User: The target is Flavobacterium chemotaxis response regulator protein-glutamate methylesterase.

Target sequence: MEAASQKTFYKKVLVVDDNPTDRFIAKKMIEKCSFAQETILCESAQQALEYLIALEDEPDALPDFIFLDISMPGMDGYEFLEQYATFPEVIKAKCIILMLTTSLHPDDIERAQSNPLVIRFINKPISRDKLEMISNDFPAEN

Starting antibody Fv: VH: QVQLVQSGAEVKKPGASVKVSCKAFGYTDDNYYIHWVRQAPGQGLEWVGWISMDTGHTNYAQKFQGRVTMTRDTSISTAYMELSRLRSDDTAVYYCARQLWETKYFDIWGQGTMVTVSS VL: DIQMTQSPSSVSASVGDRVTIACRASESVSLNLNWYQQRPGKAPQLLIYAAFFRHSGVPSRFSGSGSGTDFTLTINSLQPEDFATYYCQQLGLPQVTFGGGTKLEIK

Computed backbone of the complex, before any changes:
């Protein structure tokens, strides 16, 4: 039996979700699947934006993925994207945005699909099969 | 394995209408869009519009607004594109292509349907 | 709508060559840029998505790069089956835009 290919590990992911249960489930599943070496949790869109801009000069420390919840109080996921769009290209070129939803409502899906910053759309909860699908589609490569 | 199979070639006169079908084989959920893209002889790809297989919601390129109608029948996993008031410059191969709702690319294309508009 | 400009419109190359194709968007599309290959007489096929990632079954000699407005498709060590037309695409609902295409011909 030849040596099995190692599953790709990502260095860092950011989870942006105001719901503490959803945030906990996401963190636990990411850790259980060894999906990333580090998982950063933000309770709000504003906290996430501040985290990202503070790393502008440290591109190796930027997350590989941003799991972004749509429905959040104050600044929601779409308002996050409006602010994120003004960010330095070094941040936007590194981070792959994956939108999270609890709803299959067509208006939400079409709105996320119309935003060029959104790369993938994922139904909550985050699960092993969804994380495996992401790692297959977005392998950590050079 | 999933594939998109389109209806056969059509020859039409100016002023007529054409309706092209695109049937999905290999799975049954409706969580995807069907896009229509045409290619005139020797030319590039031109997007015509899309339909959501889930909701039937459509969006058309401005150039085709008022002449194109897209419909679907979820019971047979089939999308349709109807183009009316045909002109000679509508002569093209018409492709359908699938976009899964969670992605932002066309992962599967139909084989194409040649529509020829001539007097 | 976002305009997509490809260059060059055609290129002649030999088997084994390295070829670079450029695509420029009129406004930022972030990483959301796709590449399609169309062989003569065939439907297009997905080659690269999200600027960088090869679709299943695409050989490693194909690579994508770029972000924002400027993107590149590179083909290392051309093979006979690579002589085709290549299209970039931005897919932002409600609208979709293709580049004008780049025809890669045998020299």
């Amino acid at each position: 039996m030849e040596a099995a290919s190692q599953k790709t590990f990502y260095k860092k992911v950011l989870v942006v979700d105001d719901n503490p249960t959803d945030r906990f489930i996401a963190k636990k599943m990411i850790e259980k699947c060894s999906f990333a070496q580090e998982t950063i949790l933000c309770e709000s869109a504003q906290q996430a934006l501040e985290y990202l801009i503070a790393l502008e000069d440290e591109p190796d420390a930027l997350p590989d993925f941003i799991f972004l919840d749509i429905s959040m109080p104050g600044m929601d996921g779409y308002e996050f994207l409006e602010q994120y769009a003004t960010f330095p290209e070094v941040i936007k070129a590194k981070c792959i945005i994956l939108m999270l939803t609890t709803s299959l409502h067509p208006d939400d899906i079409e709105r996320a699909q119309s935003n060029p910053l959104v790369i993938r759309f994922i139904n909550k909860p985050i699960s092993r099969d969804k994380l495996e699908m992401i790692s297959n589609d977005f392998p950590a490569e050079n | 394995q999933v594939q998109l199979v389109q209806s056969g070639a059509e020859v039409k006169k100016p002023g007529a209408s054409v309706k092209v079908s695109c049937k999905a084989f290999g799975y049954t959920d409706d969580n995807y869009y069907i896009h229509w893209v045409r290619q005139a002889p020797g030319q590039g790809l031109e997007w015509v519009g899309w339909i959501s297989m889930d909701t039937g919601h459509t969006n058309y390129a401005q150039k085709f607004q008022g002449r194109v109608t897209m419909t679907r029948d979820t019971s047979i996993s089939t999308a349709y594109m109807e183009l009316s008031r045909l002109r000679s410059d509508d002569t093209a191969v018409y492709y359908c292509a699938r976009q899964l709702w969670e992605t932002k690319y066309f992962d599967i294309w139909g084989q194409g349907t040649m529509v020829t508009v001539s007097s | 709508d976002i305009q997509m400009t490809q260059s060059p419109s055609s290129v002649s190359a030999s088997v084994g060559d390295r070829v670079t194709i450029a695509c420029r968007a009129s406004e930022s599309v972030s990483l959301n840029l796709n590449w399609y290959q169309q062989r003569p007489g065939k439907a297009p096929q997905l080659l690269i998505y999200a600027a960088f990632f090869r679709h299943s079954g695409v050989p490693s000699r194909f690579s994508g790069s770029g972000s924002g407005t400027d993107f590149t498709l590179t083909i290392n060590s051309l093979q006979p089956e690579d002589f085709a037309t290549y299209y970039c695409q931005q897919l932002g609902l409600p609208q979709v835009t293709f580049g004008g295409g780049t025809k890669l011909e045998i020299k």

Reply: All structures and outcomes here are predicted, not measured.

User: The first mutant is H:H57Y/H:T103N, numbered sequentially along each chain, with target residues unprefixed. H:His57 hydrogen-bonds to Glu110, and H:Thr103 contacts Gln113 and Arg120. This pair would impair recognition. True?

Reply: True, predicted recognition is severely impaired. The antibody cannot be placed reliably, so the new contacts are unknown and neither substitution can be singled out.

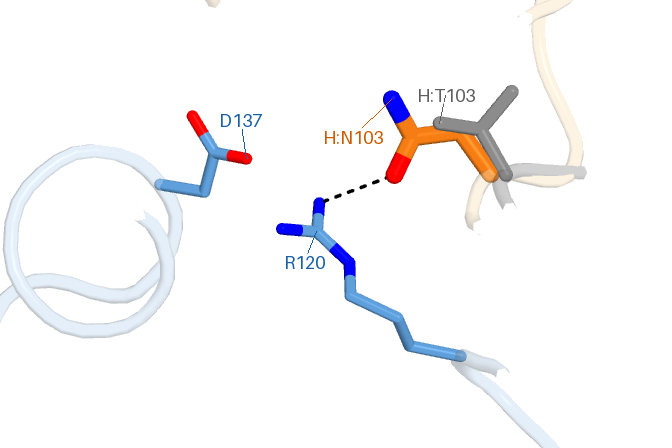
H:T103N near Arg120 and Asp137, with the old side chain gray, the new one orange and target residues blue. These views use one predicted model apiece and draw its polar contacts as dashes; the discussion ignores those that don't recur across predictions.

User: L:Phe52 in CDR-L2 only grazes Ala93. What happens to binding in the L:F52R mutant?

Reply: Predicted binding goes up sharply, and this becomes the reference for further substitutions. L:Arg52 forms a salt bridge with Glu141, probably turning an underused position into a useful charge pair.

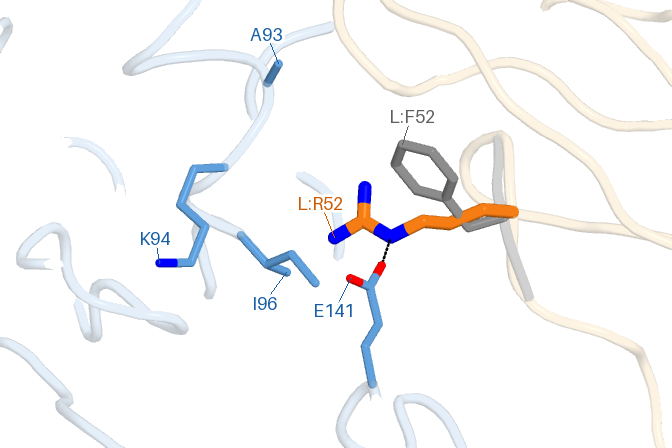
L:F52R with Ala93, Lys94, Ile96 and Glu141.

User: L:Ser30 in CDR-L1 rests against Leu117. What's L:S30Y likely to do to binding?

Reply: Likely nothing, by the prediction, so the reference stands. The ring also reaches Lys92 and Pro116, but H:Lys104 loses a hydrogen bond to the Ala112 backbone, perhaps offsetting that.

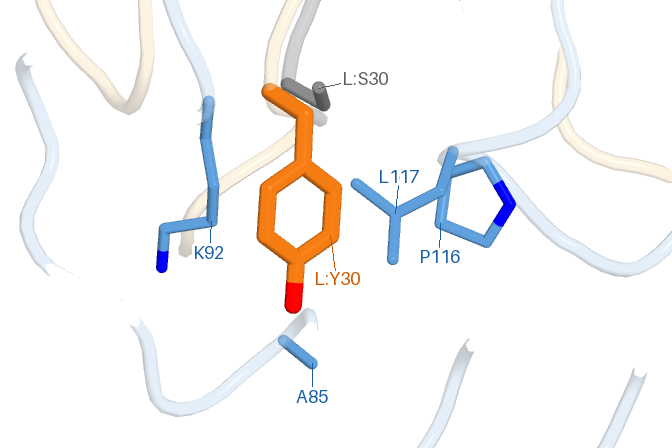
L:S30Y with Ala85, Lys92, Pro116 and Leu117.

User: L:Pro94 in CDR-L3 has no lasting target contact. What is the net effect of pairing the two positions as L:S30Y/L:P94S?

Reply: A net gain in predicted binding, and both join the reference. L:Tyr30 lies against Ala85, Lys92, Pro116 and Leu117, while L:Ser94 finds no steady partner. Since tyrosine alone is neutral, serine seems to matter, possibly by relaxing the loop, though its contacts offer no explanation.

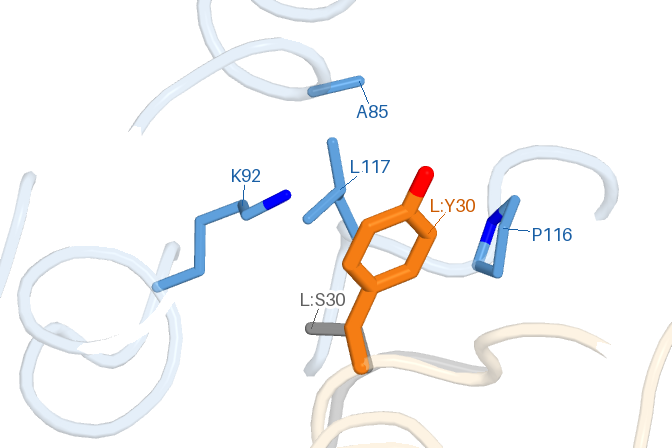
L:S30Y in the double mutant, with Ala85, Lys92, Pro116 and Leu117.

User: H:Tyr33 in CDR-H1 brushes Ile109 and Glu110 on a target helix. H:Y33E would impair recognition. True?

Reply: True, modelled recognition is greatly impaired. H:Glu33 hardly reaches Gln113, and the backbone hydrogen bond between H:Thr103 and Gln113 disappears. An acid near Glu110 may be repelled, and the lost ring may have braced CDR-H3.

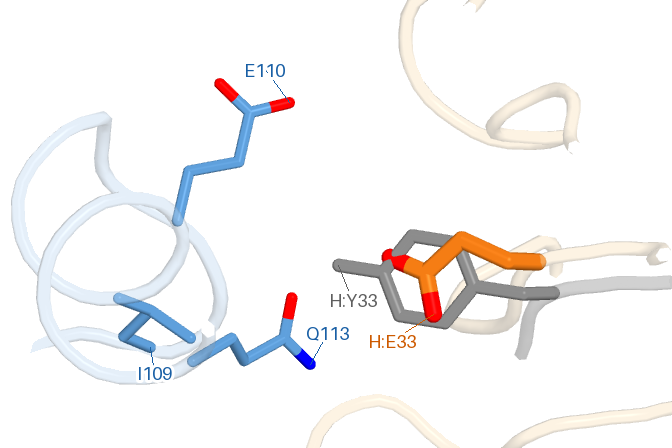
H:Y33E with Ile109, Glu110 and Gln113.

User: H:Trp50 skims Glu110, while L:Phe53 nestles against Ile96, Phe138 and Pro139. What happens to binding in H:W50K/L:F53V?

Reply: It is expected to go down steeply. The antibody shifts, H:Lys50 has no stable contact, and L:Val53 meets Phe65 instead. Valine may be too small for the original hydrophobic patch, but either substitution could be responsible.

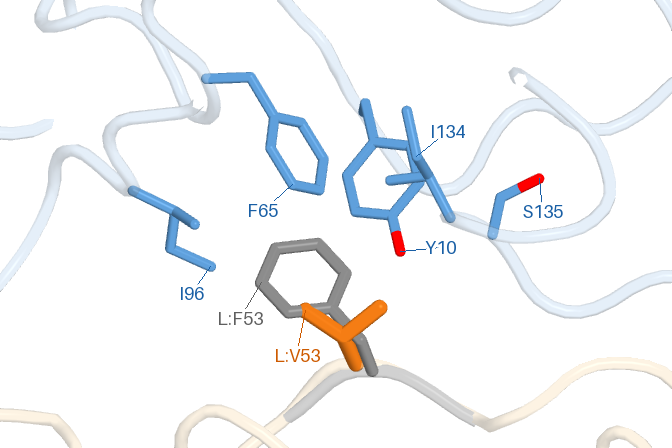
L:F53V with Tyr10, Phe65, Ile96, Ile134 and Ser135, the old antibody overlaid on the new pose.

User: In CDR-H3, H:Glu102 contacts the strand residues Arg120 and Phe121. H:Lys104 leans on Gln113 and hydrogen-bonds to the Asn115 and Val118 backbones. What's H:E102F/H:K104Y likely to do?

Reply: Likely diminish binding greatly, as computed. H:Phe102 touches Leu104, Ile109 and Phe121, while H:Trp101 loses Phe121. H:Tyr104 bonds to the Ala112 and Gln113 backbones instead. Two extra rings may crowd a closely fitted loop.

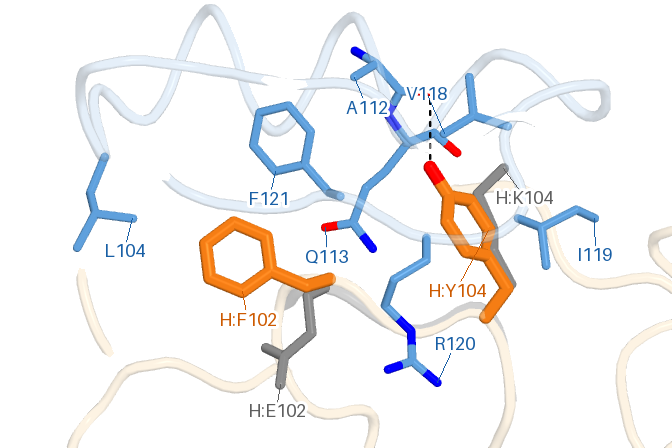
H:E102F/H:K104Y with Leu104, Ala112, Gln113, Val118, Ile119, Arg120 and Phe121.

User: What is the net effect of replacing only that backbone-bonding lysine, with H:K104V?

Reply: A net loss in predicted binding. H:Val104 sits against Ile119, but its side chain cannot donate hydrogen bonds. Both replacements lose the bonds to Asn115 and Val118, suggesting that lysine's reach and amino group suit this target loop.

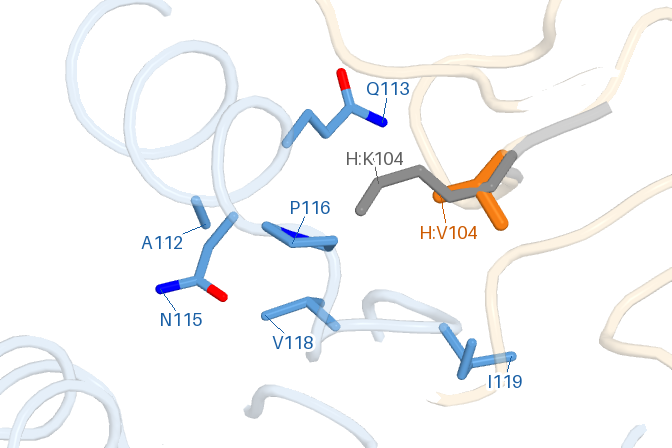
H:K104V with Gln113, Asn115, Val118 and Ile119.

User: L:Leu93 in CDR-L3 lies against Glu110 and Gln113. L:L93Y would impair recognition. True?

Reply: Not true; predicted recognition stays steady, and the reference keeps leucine. L:Tyr93 rests on Pro116 instead. Gln113 loses bonds with H:Trp101 and H:Thr103 but gains contact with H:Tyr33 and H:Gln99, apparently an even trade.

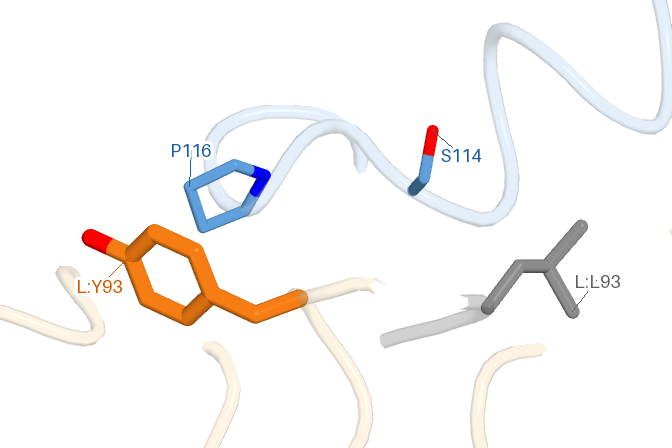
L:L93Y with Ser114 and Pro116, the old antibody overlaid on the new pose.

User: H:Glu102 touches Arg120 and pairs backbones with Phe121, while framework residue L:Tyr49 contacts Asp137 and Phe138. What happens to binding in H:E102D/L:Y49R?

Reply: It is expected to stay put, so neither is kept. H:Asp102 forms a salt bridge with Arg120, and L:Arg49 another with Asp137. These may only repay the cost of shedding water and losing other contacts, including the bond from H:Tyr105 to Arg120.

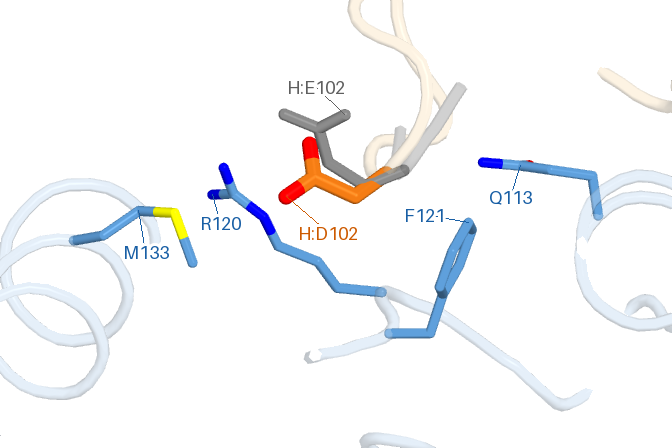
H:E102D with Gln113, Arg120, Phe121 and Met133.

User: L:Tyr30 covers Ala85, Lys92, Pro116 and Leu117, and L:Leu93 meets Glu110 and Gln113. What's L:Y30H/L:L93G likely to do?

Reply: Diminish predicted binding, by a wide margin. L:His30 no longer reaches Ala85, and L:Gly93 only grazes Gln113 and Ser114. Reduced packing and a floppier CDR-L3 could both contribute.

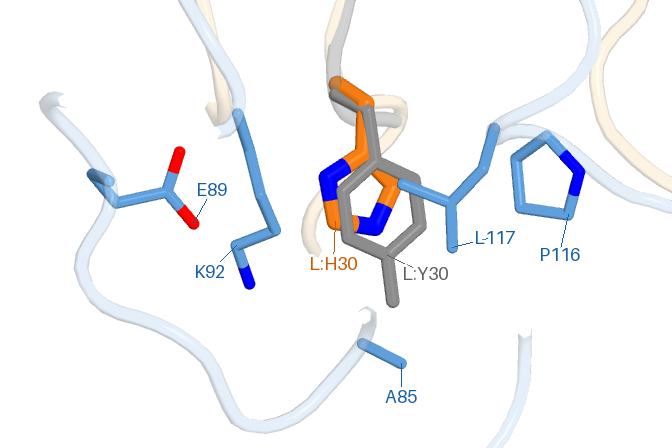
L:Y30H with Ala85, Glu89, Lys92, Pro116 and Leu117.

User: Starting from those same contacts, what is the net effect of L:Y30W/L:L93Q?

Reply: A large net loss in modelled binding. L:Trp30 keeps tyrosine's partners, whereas L:Gln93 merely brushes Ser114 and Pro116. That hints at the loss of leucine's hydrophobic packing, although tryptophan's bulk cannot be ruled out.

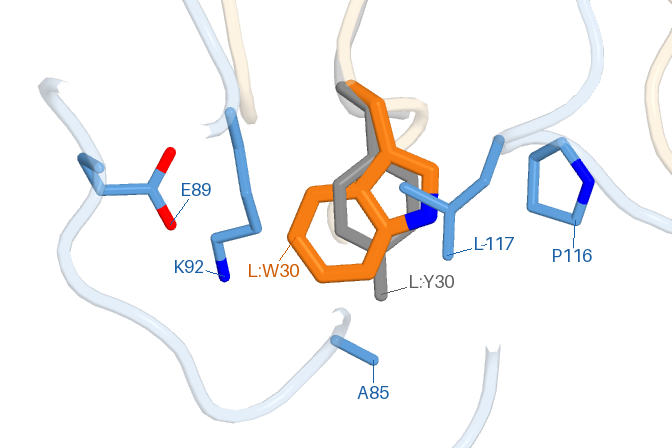
L:Y30W with Ala85, Glu89, Lys92, Pro116 and Leu117.

User: Back to H:Tyr33, in light contact with Ile109 and Glu110. H:Y33D would impair recognition. True?

Reply: True, predicted recognition suffers heavily. Like glutamate, H:Asp33 scarcely touches Gln113, and H:Thr103 again loses its bond there. The acids behave alike despite their different lengths, pointing to the negative charge or the missing ring.

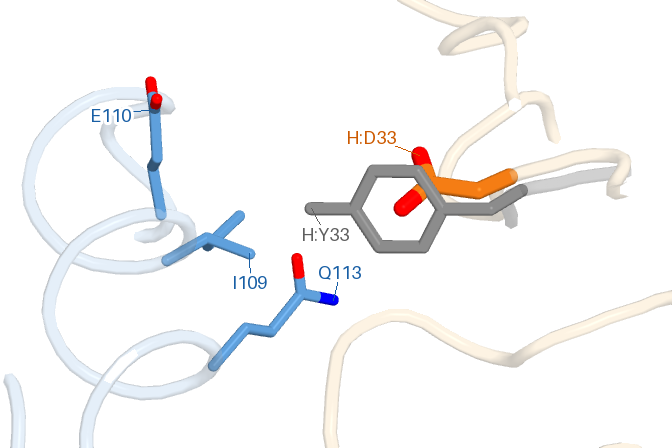
H:Y33D with Ile109, Glu110 and Gln113.

User: L:Gly92 in CDR-L3 makes only glancing contact with Gln113. What happens to binding in L:G92T?

Reply: It is predicted to go up, making this the reference. L:Thr92 fits against Ser114 and Pro116, L:Leu93 gains a backbone-to-backbone hydrogen bond with Gln113, and H:Trp50 settles against Glu110. Threonine plausibly fills a gap and steadies the loop.

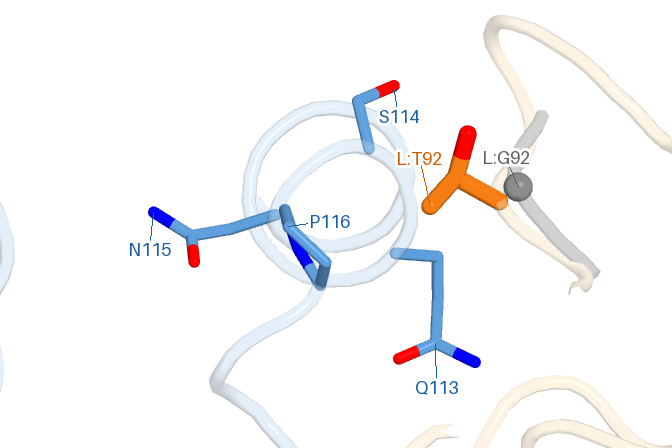
L:G92T with Gln113, Ser114, Asn115 and Pro116.

User: Which mutant ranks highest overall?

Reply: L:S30Y/L:F52R/L:G92T/L:P94S, with predicted binding far above the start and a confidently modelled interface.

Its sequence: VH: QVQLVQSGAEVKKPGASVKVSCKAFGYTDDNYYIHWVRQAPGQGLEWVGWISMDTGHTNYAQKFQGRVTMTRDTSISTAYMELSRLRSDDTAVYYCARQLWETKYFDIWGQGTMVTVSS VL: DIQMTQSPSSVSASVGDRVTIACRASESVYLNLNWYQQRPGKAPQLLIYAARFRHSGVPSRFSGSGSGTDFTLTINSLQPEDFATYYCQQLTLSQVTFGGGTKLEIK

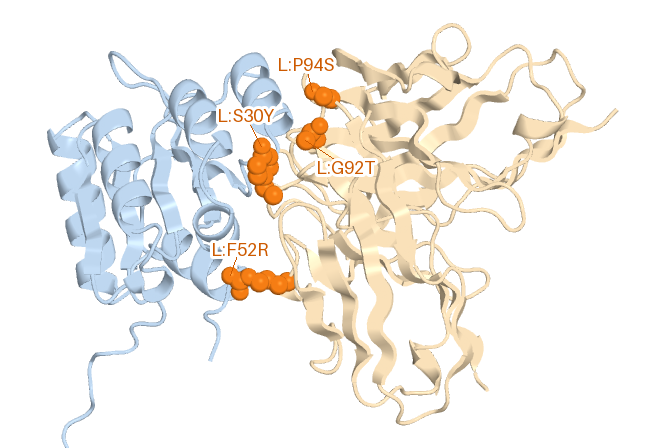
The whole final complex, with the target pale blue, the antibody pale orange and side chains that differ from the start as orange spheres.

User: What does this target want from a binder?

Reply: The predictions favor a CDR-H3 with aromatic H:Trp101 against Leu104, Ile109 and Phe121, an acid at H:102 beside Arg120, and H:Lys104 donating hydrogen bonds to the Asn115 and Val118 backbones. Hydrogen bonds from both chains hold Gln113.

On the light chain, they favor a positive charge at L:52 for Glu141, a compact threonine at L:92 against Ser114 and Pro116, and L:Tyr30 together with L:Ser94. Sizeable hydrophobic side chains at L:53 and L:93 also appear preferable, though that rests mainly on double mutants.

They argue against acids in place of H:Tyr33, valine at H:104, and rings at H:102 and H:104 together.